Side-chain swaps in a minibinder for a DUF1934 protein

The target, a DUF1934 domain-containing protein from Bacillota: MAKIPIRIHMISNDTVQDFETFGIYDANLGILKYVDCDSSKTHVLLDFHNGTLTRENKDIKFILTFDINKDKILNCKLKEMNQILSFNLKTISLEQQEHLFRVSYEIIVERETISKIYYEINY

The starting binder: MTEEELEAYEMIIDVMLPDEEGRKELKEALKTKEGQRKFKRVFGQIIPGFTPEELIKVLKKLEAEQ

Backbone model:
């Protein structure tokens, strides 16, 4: 487990986010953890072995499960309201190389795409 | 939050939550400005970069399909 510099690049619809931080990387377990630059200081866990990205803070928790072959259910727990919102998650592309992870995915409600996201980490 | 945005969030709650008690609780929270601000902030974390205009556009498409 090692503390390393990472660069995150995210495009969501027309919004672009780009920042650098430090993450905790474990190559044997295939995980990368970092804290997002948002106001809620969201804890992010990227699991390269399972192809999942977990986001959690005091308000929410959800797990993005990426699979280019099958749409998945995205369950978003709203902690204070004690409720779960369910979305459909469609993975458009998924690429993992040494020191690079990139994924394009869509969030779908009732067969309508409500968000298109590109997420890239250089680690 | 505008009246259109509020109606859009209520419609999303109706579509996305199968539990009637849960839908009622979230809609009640939207009756206050604090609840509206919190819900908008939480929802934006699920769908980063999403704008109110895009939300309204999607929900109008869903209404037209009914």
């Amino acid at each position: 487990m090692a503390k390393i510099p990472i660069r995150i690049h995210m495009i969501s619809n027309d919004t672009v986010q780009d920042f650098e931080t430090f993450g905790i990387y474990d190559a044997n377990l295939g995980i990368l953890k970092y804290v997002d630059c948002d106001s809620s200081k969201t804890h992010v866990l990227l699991d390269f072995h399972n192809g999942t990205l977990t986001r959690e803070n005091k308000d929410i928790k959800f797990i993005l499960t990426f699979d280019i072959n099958k749409d998945k259910i995205l369950n978003c727990k709203l902690k204070e309201m004690n409720q779960i919102l369910s979305f459909n998650l469609k993975t458009i592309s998924l690429e993992q190389q040494e020191h690079l992870f990139r994924v394009s995915y869509e969030i779908i409600v009732e067969r309508e795409t409500i968000s298109k996201i590109y997420y890239e980490i250089n680690y | 939050m505008t009246e259109e945005e509020l109606e859009a969030y209520e419609m999303i709650i109706d579509v996305m939550l199968p539990d009637e008690e849960g839908r009622k609780e979230l809609k009640e929270a939207l009756k206050t400005k604090e609840g509206q601000r919190k819900f908008k902030r939480v929802f934006g974390q699920i769908i980063p970069g999403f704008t109110p205009e895009e939300l309204i556009k999607v929900l109008k498409k869903l209404e037209a399909e009914q």

The site lay mostly on the target's strands, where nonpolar residues such as L78, L85, F87, V109 and I114 were accompanied by a helical M81 and charged residues such as D59, E80 and E112. The binder had four helices. All structures and effects described here came from a predictive model and may not reflect real binding. Each candidate was compared with the parent sequence, meaning the best design up to that point.

The first candidate carried V58A and E65R. Binder V58 had grazed the target's E112 and I114, and E65 had sat near the like-charged E112. When the pair was modeled, the complex was about as stable as before. R65 formed a salt bridge with E112, but the pair brought no net benefit, and the parent sequence stayed.

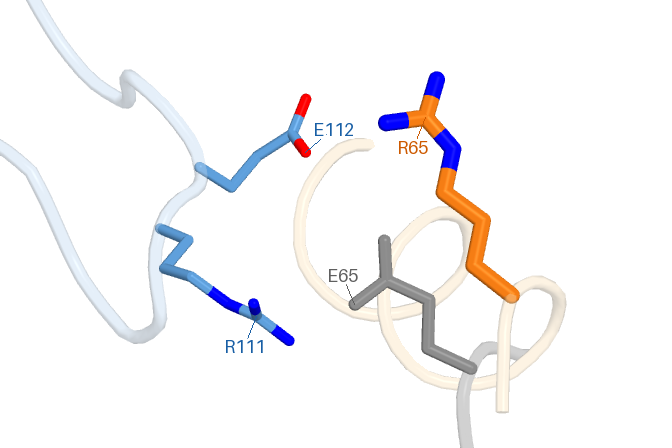
E65R beside the target's R111 and E112, with the old side chain gray, the new one orange and target residues blue. These views use one predicted model apiece and draw its polar contacts as dashes; a bond that most other predictions lack is treated as absent in the text.

Next came D19E and R41Q. Binder D19 had no lasting contact, while R41 had paired with the target's D59 near the positive K58. The variant was predicted to keep its affinity and was set aside. Q41 only brushed the target's S40 and D59, so losing an attraction and a repulsion may have canceled out.

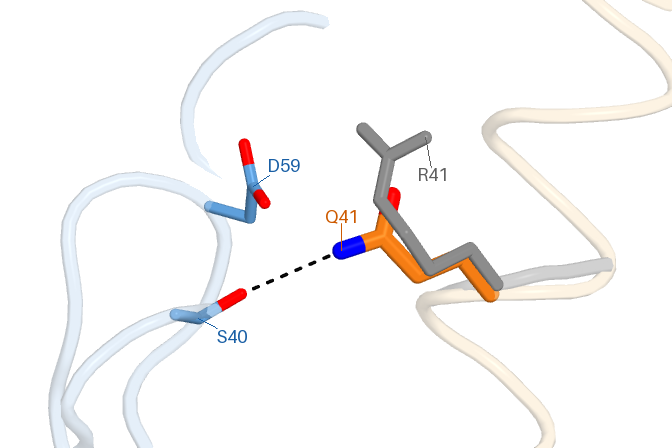
R41Q with the target's S40 and D59.

E54L and K61H replaced binder residues that had skimmed the target's N13 and rested against its E112, respectively. Given these swaps, the model expected essentially unaltered binding. Both new side chains reached the target only lightly, and neither was kept.

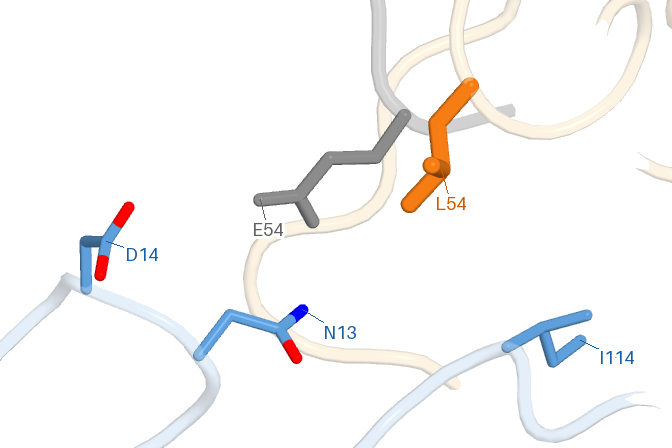
E54L with the target's N13, D14 and I114.

E25K reversed a binder charge in faint contact with the target's Q83. Predicted affinity seemed the same as that of the parent sequence, which was retained. The model could not place this variant reliably, however, so the tie was doubtful.

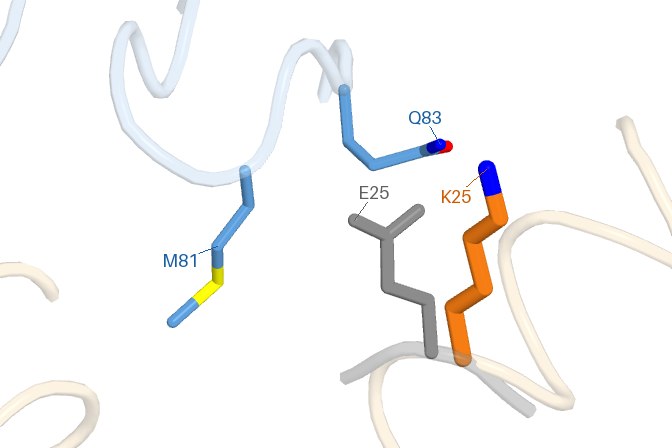
E25K with the target's M81 and Q83.

V42A shortened a binder side chain that had leaned on the target's I60 and L78. The swap made the predicted interaction stronger, and this candidate became the parent sequence. A42 itself made little contact, but binder F39 now reached the target's L78, and binder M16 formed a backbone hydrogen bond with the target's S86. Removing bulk probably let the surrounding surfaces settle together.

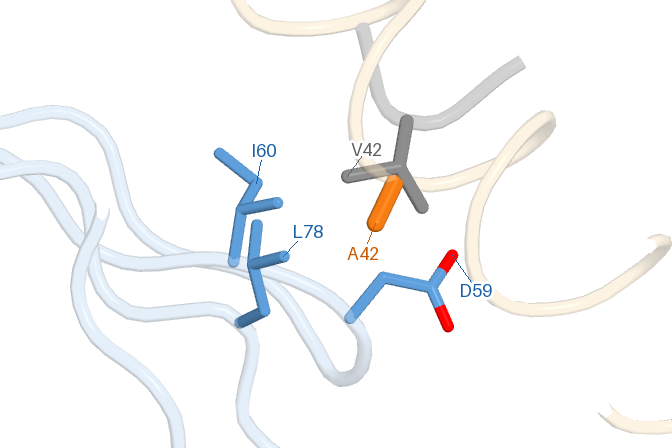
V42A with the target's D59, I60 and L78.

F50L removed a binder ring lying against the target's I114. In the model, the stability of the complex hardly changed. L50 just grazed the target's N13 and I114, suggesting that the ring was dispensable, though the swap was not adopted.

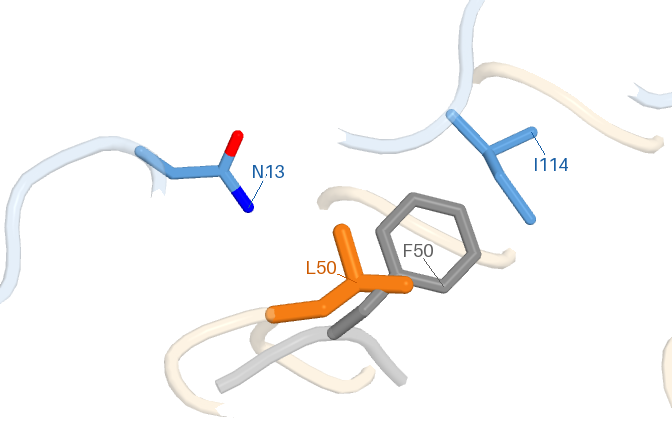
F50L with the target's N13 and I114.

F39Y and F43W were tried together. Binder F39 had touched the target's L78, M81 and L85, and F43 its L85. The variant was predicted to lose much of its affinity and was dropped. It had no trustworthy pose to inspect, but larger rings bearing polar groups may have fitted this nonpolar patch poorly.

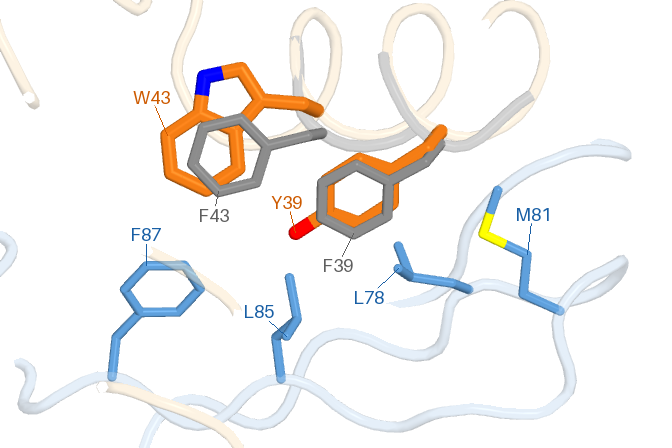
F39Y and F43W with the target's L78, M81, L85 and F87.

Another candidate joined I46Q with K61W. Binder I46 had nestled against the target's C76 and F87, and K61 had formed a salt bridge with its E112. The model expected greatly diminished binding and could not settle on a pose. An amide among nonpolar residues was a plausible cause, though K61W might also have contributed. Both swaps were discarded.

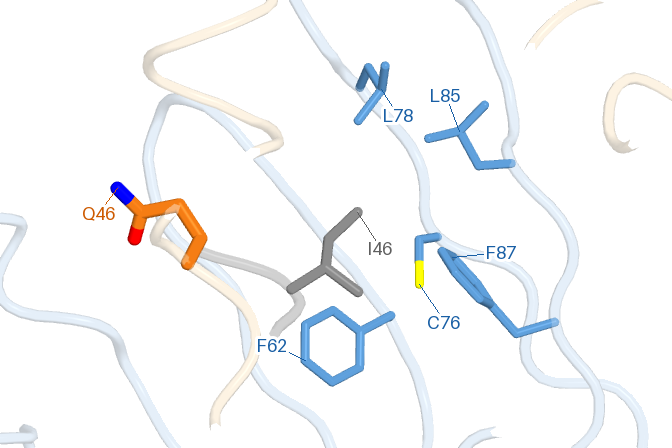
I46Q, laid onto the earlier design's pose, with the target's F62, C76, L78, L85 and F87.

L17V and A29V followed. Binder L17 had rested on the target's Q83 and L85, while A29 had scarcely reached its M81. Computed affinity was higher, and both swaps entered the parent sequence. V17 loosened its contacts and V29 pressed against M81. Better nonpolar cover for that methionine may have helped, but neither swap was tested alone.

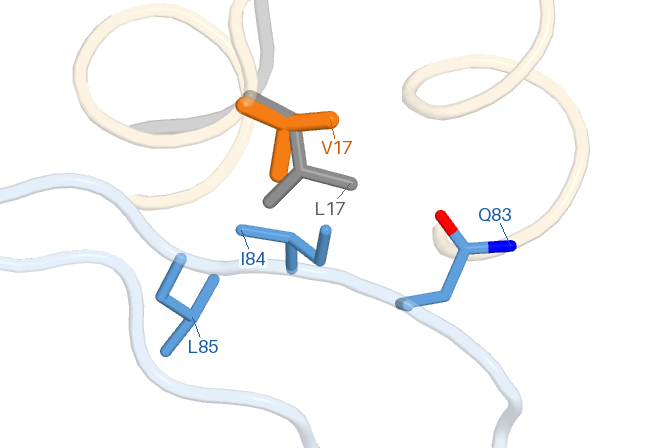
L17V with the target's Q83, I84 and L85.

F43Y came with I46V. Binder F43 had met the target's L85, and I46 its F62, C76 and F87. The pair weakened the predicted interaction and was rejected. Y43 still met L85, but the shorter V46 no longer reached F62. Either the added hydroxyl or the lost reach could have been responsible.

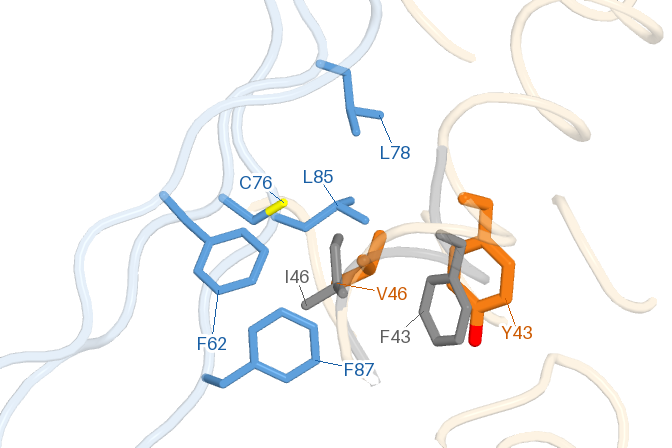
I46V and F43Y with the target's F62, C76, L78, L85 and F87.

K38H and Q45S altered polar contacts. Binder K38 had formed a salt bridge with the target's E80, and Q45 had hydrogen-bonded to its S40, N57 and D59. The modeled complex was strongly destabilized, so the parent sequence stood. H38 offered E80 a hydrogen bond instead, and S45 kept its bond to N57 but lost the others. Both replacements were probably too short to sustain the polar network.

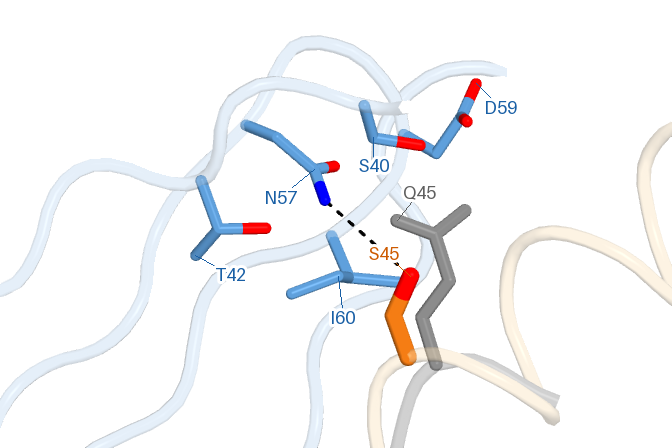
Q45S with the target's S40, T42, N57, D59 and I60.

F43Y was then tried alone, again at the binder ring touching the target's L85. This variant was predicted to lose affinity sharply and was not kept. Y43 still touched L85, so the contacts did not explain the loss. Burying a hydroxyl may have been costly, consistent with the earlier tyrosine and tryptophan candidates. The milder loss alongside I46V suggested that the positions influenced each other.

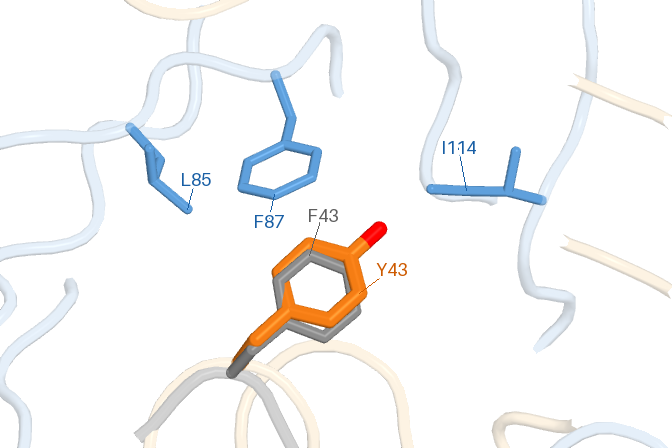
F43Y with the target's L85, F87 and I114.

I12F was paired with L59A. Binder I12 had made no persistent contact, and L59 had brushed the target's V109 and E110. The model expected greatly improved binding, and this became the parent sequence. A59 left the interface, F12 reached the target's I114, and binder V15 and V58 gained contact with the target's V109 and I114, respectively. The ring may have filled out this nonpolar patch while the alanine made room, though their shares could not be separated.

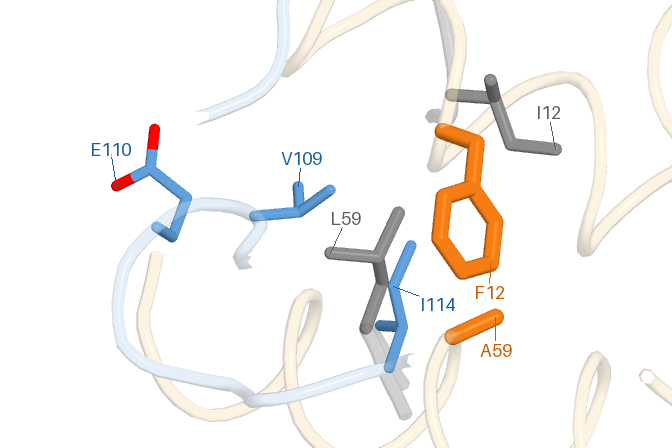
I12F and L59A with the target's V109, E110 and I114.

I47S and E65K changed binder residues lying against the target's I114 and E112, respectively. Predicted affinity appeared unchanged, and the parent sequence remained. S47 hydrogen-bonded to the target's N13 and I114 backbone, while K65 bonded to its E110 backbone and paired with E112. These polar gains may merely have offset lost nonpolar contact.

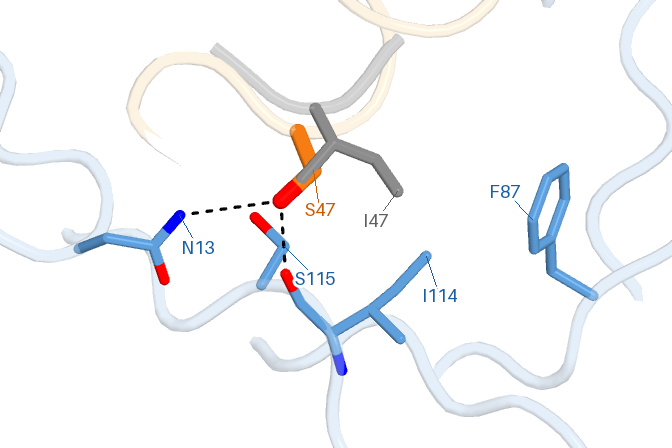
I47S with the target's N13, F87, I114 and S115.

M16Y and L26S came next. Binder M16 had lain across the target's L85, F87 and V109, with its backbone bonded to S86, and L26 had covered the target's M81 and Q83. The swaps made the predicted interaction far weaker and were abandoned. Y16 lost L85 and the backbone bond, and S26 hardly reached its partners. Either change could have disrupted the close fit.

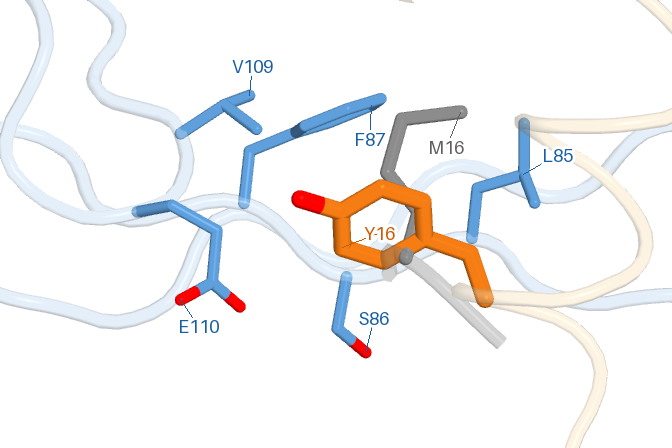
M16Y with the target's L85, S86, F87, V109 and E110.

L26W and L62F enlarged binder leucines that had touched the target's M81 and Q83, and its V109, E110 and E112, respectively. The modeled complex was severely destabilized, and neither swap was kept. F62 of the binder held the same partners. W26 spread onto the target's L78 and L85, while binder F39 lost the target's L78 and M81, so the tryptophan may have crowded out a useful neighbor.

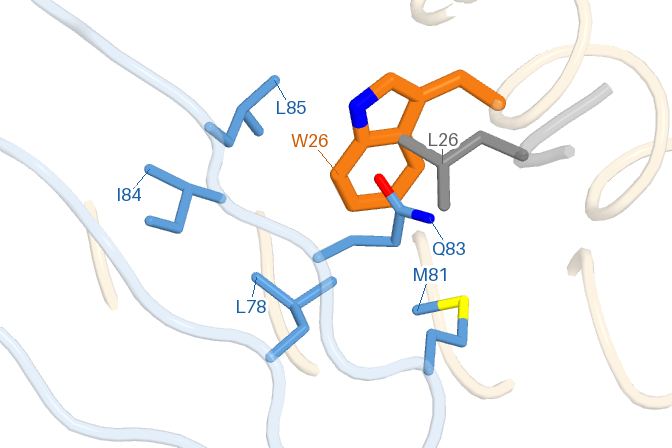
L26W with the target's L78, M81, Q83, I84 and L85.

G22M added a side chain where the binder had only skimmed the target's Q83. The variant was predicted to lose affinity and was rejected. M22 rested against Q83 and hydrogen-bonded to it through the binder backbone, gains that left the decline unexplained.

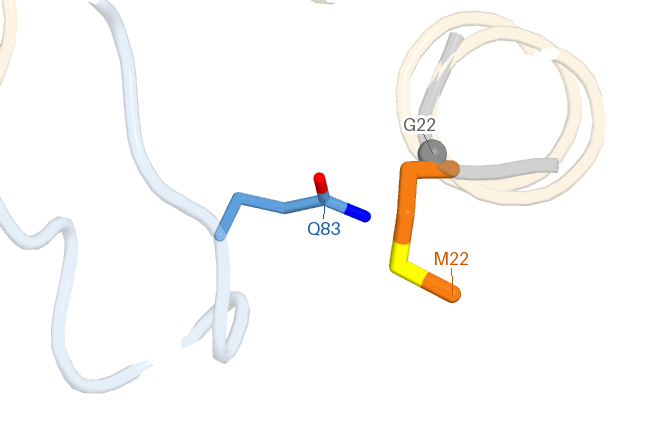
G22M with the target's Q83.

The best design carried I12F, L17V, A29V, V42A and L59A. It was predicted to bind far better than the start, with a confidently modeled interface.

Its sequence: MTEEELEAYEMFIDVMVPDEEGRKELKEVLKTKEGQRKFKRAFGQIIPGFTPEELIKVAKKLEAEQ

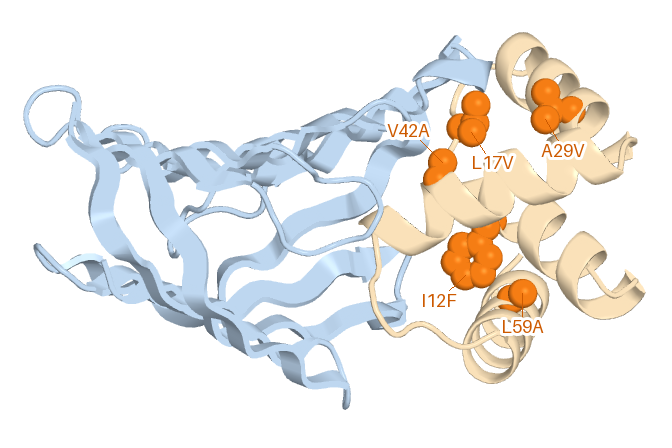
The whole final complex, with the target pale blue, the binder pale orange and side chains differing from the start as orange spheres.

The predictions favored well-fitted nonpolar side chains over this target's strands and M81. Binder M16, L26, V29, F39, F43 and I46 covered the region around the target's L78, M81, L85 and F87, while binder F12, V15, V58 and L62 served its V109 and I114. Single swaps supported a small residue at binder position 42, phenylalanine over tyrosine at 43, and glycine over methionine at 22. Evidence from pairs favored phenylalanine at 12 with alanine at 59, valines at 17 and 29, and long polar side chains at 38 and 45 facing the target's E80, N57 and D59.

The predictions discouraged polar groups or extra bulk among the central nonpolar contacts. Binder positions 41, 47, 50 and 65 were more tolerant, but candidates that added a salt bridge from position 65 to the target's E112 showed no expected gain.